The target was a VOC family protein from Micrococcaceae: MGGVVHFEIPADDEDRARNFYHSNFGWSFQVIPESEYSLAQTSGQQPGSADAPPTSINGGIYRRNAGLNSVVVTIEVADIDAALQSINDSGGSTLRGKMEVPGSGWNAYFTDPEGNVIGLWQNAGPGGS

The starting design was a 75-residue minibinder: SDEDDEELRRALRRLERRFRRVVRELRDDPDPDNPFARAIRAMEGDPEALERFLAPYLSGARHNLWARFEERRRR

Folding the sequences together gives this model.
């Protein structure tokens, strides 16, 4: 079972995109220097607060390039290996296989049968070191 | 597997260092209204919650960097 936990929005002008989402929707941003990537927080509520909107997700804005040029959502799964197997058996294909995000978990990316690029995220899990 | 793979690994390490630096600076940011600083400070007593908050950001940033290296390889 998997919900969407993250998104990526491409931009040709990152300042313009940040200003657009801030002024229209109140998003807040943190730029990672020299990375062409901005972190987005879509709710002003503190994570884990009883007042936090339960459906808000956070994401990133990235500088568009030939290999990554669309909105991408990322689905959390319990087991990326099993998910990729199921995806490949059902008309999708692996774009970039499972790779560790040190200390945090793993990600992977696939193309669905409609040609959309979609991400996968697996937490290190309970008791994960 | 060759010079391109080594360049990618070095770039990923630089990205991770920048990310950690930003997180440290946000933790120490005196501005009480910075939403990222507030979130980080609110989770200081729960390292697992903080990691779950930060990890998707780092994951996305790393994939963006990977995609740029793949773009170069295609060229």
């Amino acid at each position: 079972m998997g919900g969407v936990v993250h998104f990526e929005i491409p931009a040709d002008d990152e300042d313009r995109a940040r200003n657009f989402y801030h002024s229209n929707f109140g998003w807040s941003f943190q730029v990672i220097p020299e990375s062409e990537y901005s972190l987005a927080q879509t709710s002003g509520q503190q994570p884990g607060s009883a007042d936090a909107p339960p459906t808000s997700i956070n994401g990133g804005i990235y500088r568009r390039n030939a290999g990554l040029n669309s909105v991408v959502v990322t689905i959390e799964v319990a087991d990326i290996d099993a998910a990729l197997q199921s995806i490949n058996d059902s008309g999708g294909s692996t774009l970039r296989g499972k790779m560790e995000v040190p200390g945090s978990g793993w990600n992977a990316y696939f193309t669905d049968p409609e040609g959309n690029v979609i991400g996968l995220w697996q937490n290190a899990g309970p008791g994960g070191s | 597997s060759d010079e391109d793979d080594e360049e990618l690994r070095r770039a990923l390490r630089r990205l991770e260092r920048r990310f950690r630096r930003v997180v440290r600076e946000l933790r120490d940011d005196p501005d009480p209204d910075n939403p990222f600083a507030r979130a980080i400070r609110a989770m200081e007593g729960d390292p697992e919650a903080l990691e779950r908050f930060l990890a998707p950001y780092l994951s996305g940033a790393r994939h963006n960097l990977w995609a740029r290296f793949e773009e170069r390889r295609r060229r």

All structures and binding outcomes described here were computed, and none was measured in an experiment.

The site spanned several target strands and their flanking loops. From the binder's first helix, Phe19, Val22 and Leu26 covered a patch formed by target Gln30, Ile32 and Leu39. From its second, Phe36 lay across the strands carrying target Ser28 to Gln30 and Leu39 to Gln41. Its third helix ran past target His6, Tyr37, Asn107 and Trp121, reaching as far as target Arg96 and the loop around Ala66. This design was the first baseline, meaning the best design so far, on which each mutant was built and against which it was judged.

The binder mutation Phe19→Ile made predicted affinity far lower. Phenylalanine had rested against both Ile32 and Leu39 of the target, whereas isoleucine reached only Ile32. Binder Tyr57 also lost touch with target His6. Both side chains are hydrophobic, so the result suggested that this patch needed the reach or flat shape of the ring.

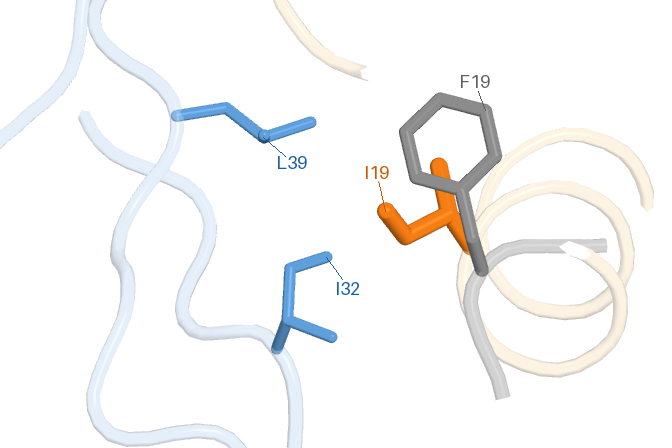
Phe19→Ile beside target Ile32 and Leu39, with the old side chain in gray, the new one in orange and target residues in blue. The close-ups each come from a single predicted structure, whose polar contacts are dashed; only those that persist from model to model count as bonds in the text.

The mutant Ser59→Asp/Arg68→Asn/Arg74→Leu was far less likely to bind, by the model, and could not be placed reliably on the target. In the baseline, Ser59 had hydrogen-bonded to target Asn107, Arg68 had formed a salt bridge with target Glu36, and Arg74 had made no lasting contact. Burying a charge at 59 or removing the salt bridge could each have been costly, but their effects could not be separated.

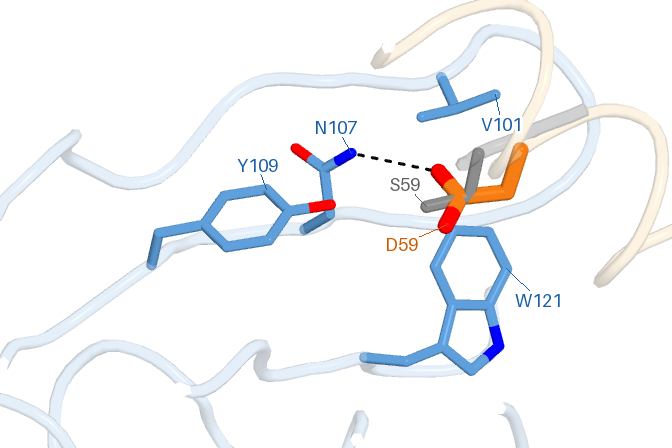
Ser59→Asp among target Val101, Asn107, Tyr109 and Trp121.

With Met43→Ser/Leu58→Pro/Asn64→Lys, predicted binding was much weaker, and again no dependable arrangement of the complex emerged. Met43 had touched target Pro47, Leu58 target Val101, and Asn64 target Tyr37 and Tyr62. Proline cannot donate a backbone hydrogen bond and may have distorted the third helix, although either of the other mutations could also have been responsible.

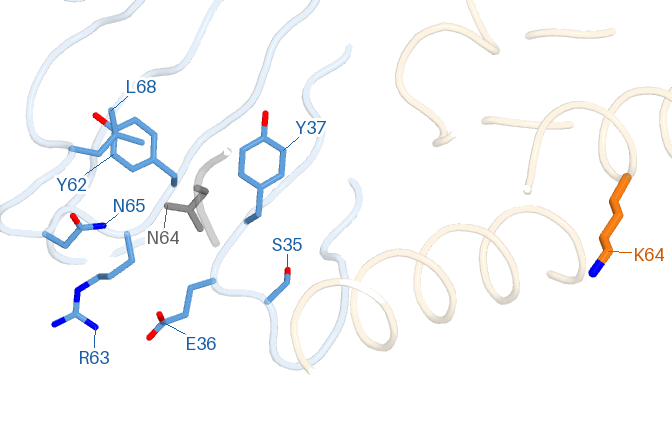
Asn64→Lys, laid onto the baseline's pose, near target Tyr37, Tyr62 and Asn65.

Tyr57→Ala was predicted to bind worse. The tyrosine had nestled among target His6, Leu39, Ala40, Asn58 and Gly59 and hydrogen-bonded to the Ala40 backbone. Alanine only grazed the surface, and neighboring binder Pro56 lost its backbone hydrogen bond to target His6. A methyl group apparently could not stand in for a ring that supplied both bulk and a polar tip.

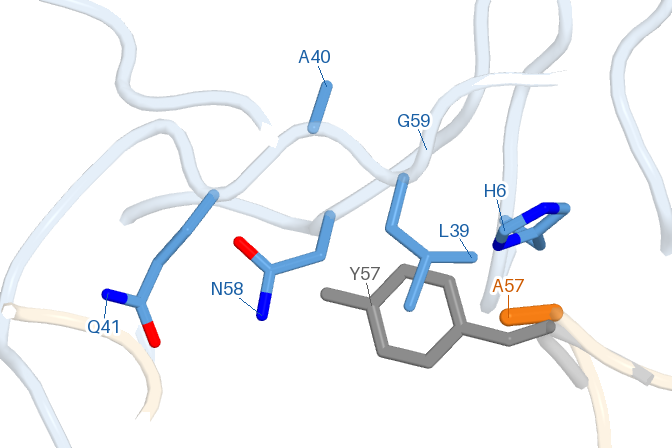
Tyr57→Ala with target His6, Leu39, Ala40 and Asn58.

Glu25→Arg left predicted affinity about the same. Neither side chain had a persistent partner on the target, which fitted the lack of response to a full reversal of charge. The mutation was not kept.

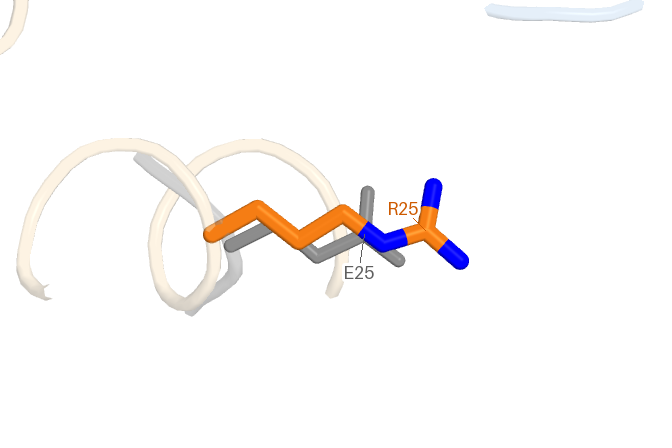
Glu25→Arg, with no target residue close enough to be drawn.

For Ser59→Val, predicted binding was weaker. Serine had hydrogen-bonded to target Asn107 through both its backbone and its hydroxyl while leaning on target Trp121. Valine touched both residues but made neither bond, and binder His63 lost its hydrogen bond to target Arg96. This spot seemed to reward a small polar group more than extra hydrophobic surface.

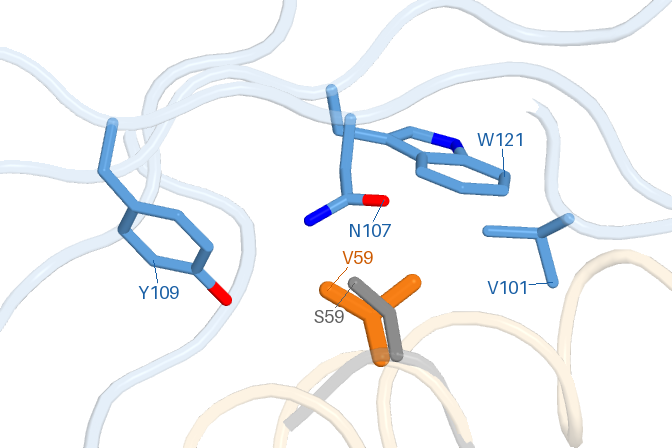
Ser59→Val facing target Asn107 and Trp121.

The combination Ser59→Val/Arg62→Gln/Asn64→Thr had lower predicted affinity than the baseline. Val59 again lacked the bonds to target Asn107. Gln62 gave up arginine's hydrogen bond to the target Glu100 backbone, and Thr64 stayed against target Tyr62 but left Tyr37. Since Ser59→Val had been unfavorable alone, the safe conclusion was only that the other two did not rescue it.

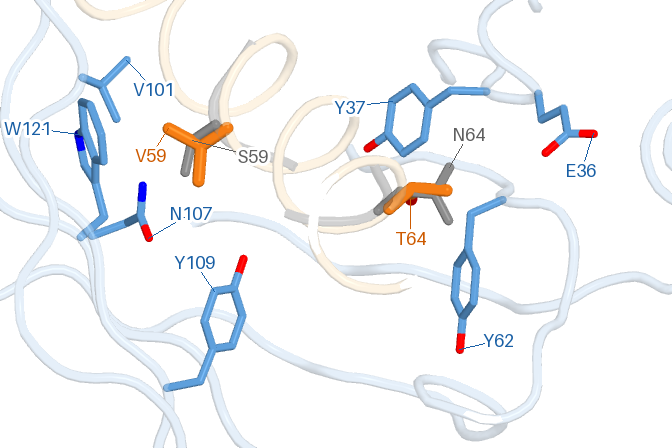
Asn64→Thr and Ser59→Val with target Tyr37, Tyr62, Asn107 and Trp121.

Glu51→Asn was predicted to bind better. Glutamate had touched and hydrogen-bonded to target Ser104. Asparagine preserved those contacts and added hydrogen bonds to the Ser104 backbone and to target Asn123. An amide can donate as well as accept hydrogen bonds, whereas a carboxylate only accepts, which probably made asparagine a better match for this loop. This mutant became the baseline.

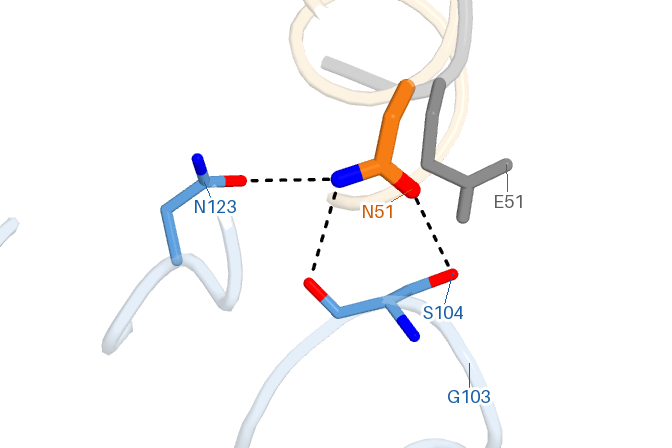
Glu51→Asn beside target Gly103, Ser104 and Asn123.

At the same position, Asn51→Ser left predicted binding essentially unchanged. Serine merely brushed target Ser104 and lost the asparagine's hydrogen bonds, while distant binder Glu71 gained one to the target Ala66 backbone. The contacts did not readily explain the tie, which cautioned against crediting the earlier gain to the new bonds alone. Removing the glutamate may have mattered too. Asn51 stayed.

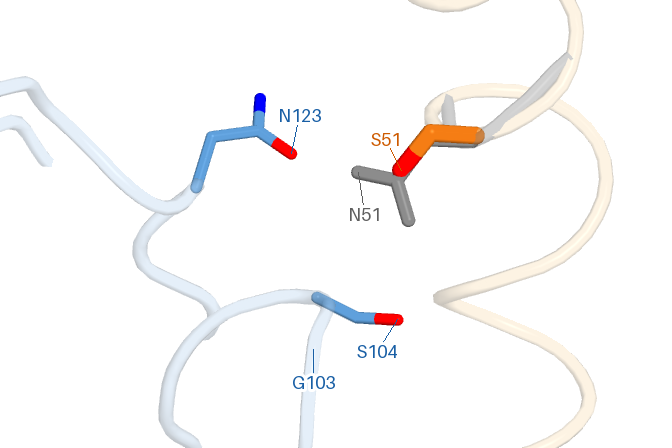
Asn51→Ser beside target Gly103, Ser104 and Asn123.

Predicted affinity was far lower for Phe36→Leu/Ala39→Trp/Ser59→Leu. Leu36 only skimmed the strands that phenylalanine had covered broadly, and adjacent binder Pro35 lost its backbone hydrogen bond to target Gln41. Leu59, like valine, made no hydrogen bond to target Asn107. Trp39 kept alanine's contact with target Pro47, reached Gln46 and bonded to the Gln45 backbone, but these additions evidently did not offset the losses.

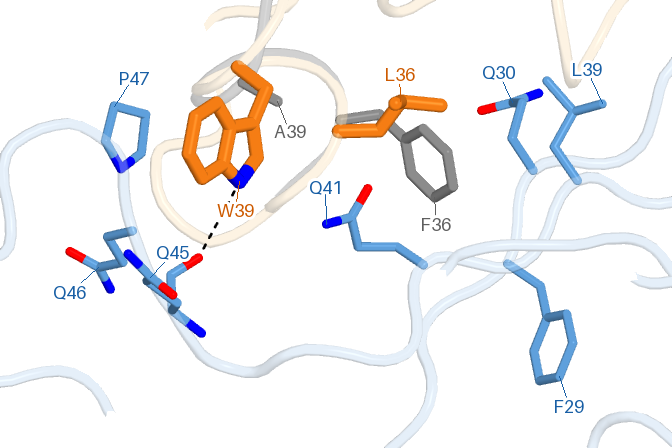
Phe36→Leu and Ala39→Trp with target Gln30, Leu39, Gln41, Gln46 and Pro47.

Leu58→Arg made predicted binding stronger. Leucine had simply rested on target Val101. Arginine retained that contact and hydrogen-bonded to target Ser104 and the Pro102 backbone, plausibly because its hydrocarbon stem could replace leucine while its tip reached polar groups in the loop. Nearby, binder Arg62 now touched target Pro102, and binder Asn51 traded its bond to target Asn123 for one to the Gly103 backbone. A salt bridge between binder Arg52 and target Glu76 was lost. Arg58 joined Asn51 in the baseline.

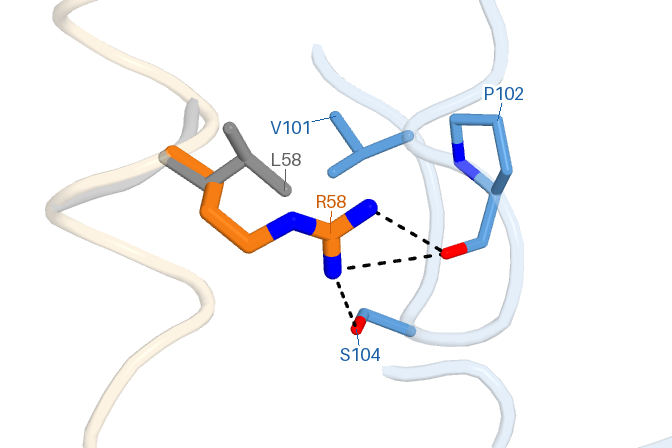
Leu58→Arg alongside target Val101, Pro102 and Ser104.

Glu25→Arg, made on this baseline, was far less likely to bind, by the model, and yielded no trustworthy pose. Glu25 still had no regular contact with the target, so the contacts offered no explanation. The same mutation had been neutral earlier, a reminder that a prediction in one sequence background may not transfer to another.

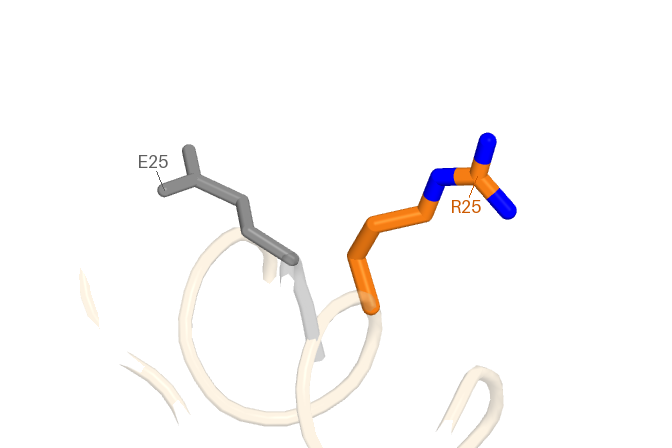
Glu25→Arg laid onto the baseline's pose, with no target residue near enough to be drawn.

Glu71→His was predicted to bind about as well as the baseline. Histidine lost glutamate's hydrogen bond to the target Ala66 backbone, but remained against that residue and also touched target Gly67. The exchange appeared to be roughly even, and Glu71 was retained.

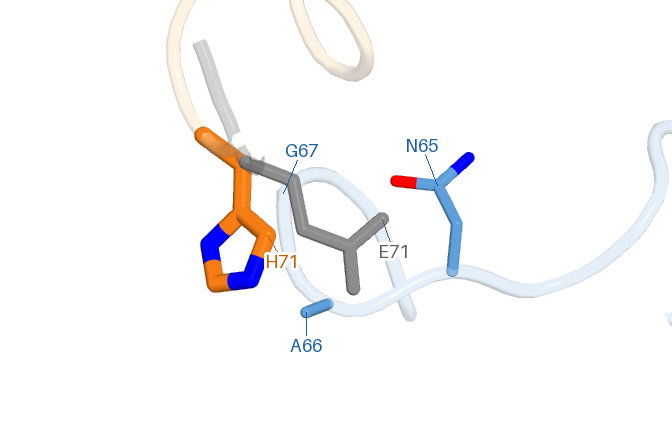
Glu71→His next to target Asn65, Ala66 and Gly67.

With His63→Glu/Asn64→Val/Trp66→Arg, predicted affinity was higher. Glu63 replaced histidine's hydrogen bond to target Arg96 with a salt bridge and stayed against target Tyr109. Asn64, which in this baseline had touched target Tyr62 and Leu68 and bonded to Asn65, gave way to a valine lying against target Tyr37 and Tyr62. Arg66 kept tryptophan's contact with target Arg96, reached Met99, and hydrogen-bonded to Asn107 and the Gly97 backbone.

Arg66 also brought a positive charge close to target Arg96, a repulsion that binder Glu63 may have softened. Charge pairing, a nonpolar group against aromatic rings and new hydrogen bonds were all plausible contributors, but none of the mutations was tested alone. All three were carried forward.

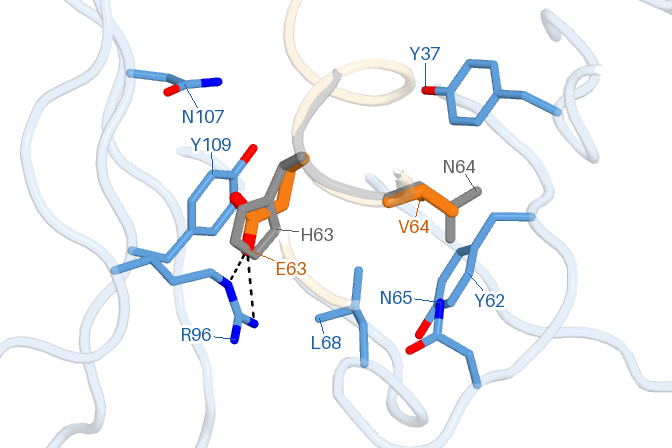
Asn64→Val and His63→Glu with target Tyr37, Tyr62, Arg96 and Tyr109.

The mutant Phe19→Ile/Ser59→Val/Arg62→Gly was predicted to bind far worse. As before, Ile19 fell short of target Leu39 and Val59 lost the bonds to target Asn107. Glycine also erased arginine's contacts with target Glu100, Val101 and Pro102. The first two mutations had each been unfavorable in the starting design, so the share due to Gly62 remained unknown.

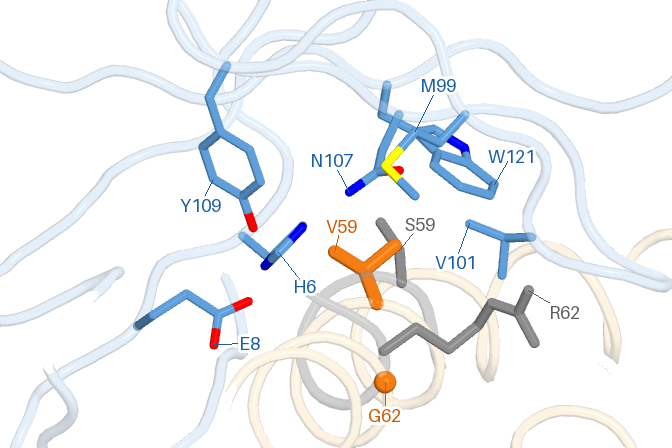
Ser59→Val and Arg62→Gly near target Met99, Val101, Asn107 and Trp121.

Arg18→Lys made no appreciable difference to predicted affinity. Lysine kept the hydrogen bond to the backbone of target Glu34 but lost arginine's salt bridge and close packing with that residue. The ion pair may have contributed little, as is common where water competes for charged groups. Arg18 remained.

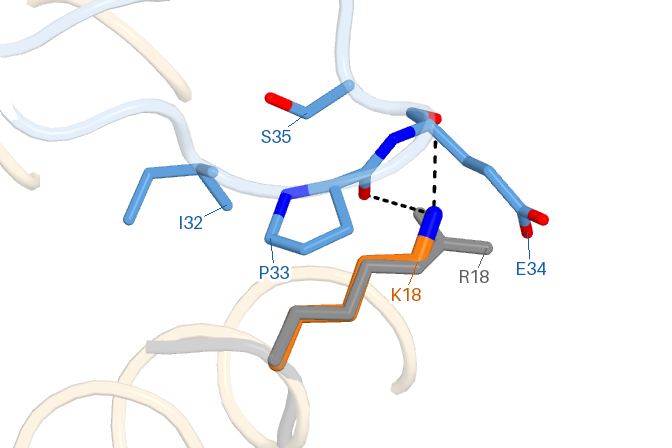
Arg18→Lys beside target Ile32, Pro33, Glu34 and Ser35.

The best design overall carried Glu51→Asn/Leu58→Arg/His63→Glu/Asn64→Val/Trp66→Arg, all in the third helix. It was predicted to bind far better than the starting design, and its interface was modelled with confidence.

Its sequence was: SDEDDEELRRALRRLERRFRRVVRELRDDPDPDNPFARAIRAMEGDPEALNRFLAPYRSGAREVLRARFEERRRR

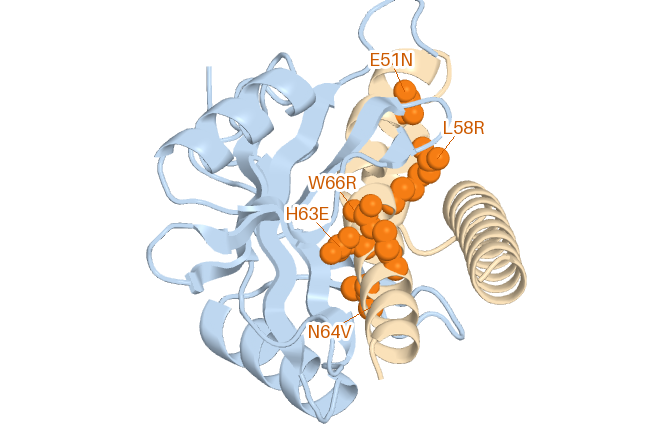
The whole final complex, with the target in pale blue, the binder in pale orange and the side chains that differ from the start as orange spheres.

Against this target, the predictions favored a binder with aromatic side chains over the strands around target Leu39 and a small hydrogen-bonding residue facing target Asn107. Single mutations supported binder Phe19, Tyr57 and Ser59 in those roles, while the case for Phe36 rested on its broad contacts and a combined mutant. Beside the target loop from Val101 to Ser104, they favored a neutral polar residue at binder position 51, either asparagine or serine, and a long hydrogen-bond donor, arginine, at 58. Toward target Arg96 and the tyrosines, they favored an acidic residue at 63, a small hydrophobic one at 64 and arginine at 66, taken as a set.

Binder positions 18 and 71 tolerated the replacements tried. The changes to avoid, by the model, were shrinking the aromatic anchors, putting a bulkier nonpolar residue at 59, and introducing arginine at 25 once Asn51 and Arg58 were present. Proline at 58, aspartate at 59, lysine at 64 and the removal of Arg62 or Arg68 also warranted caution, although each was seen only alongside other mutations.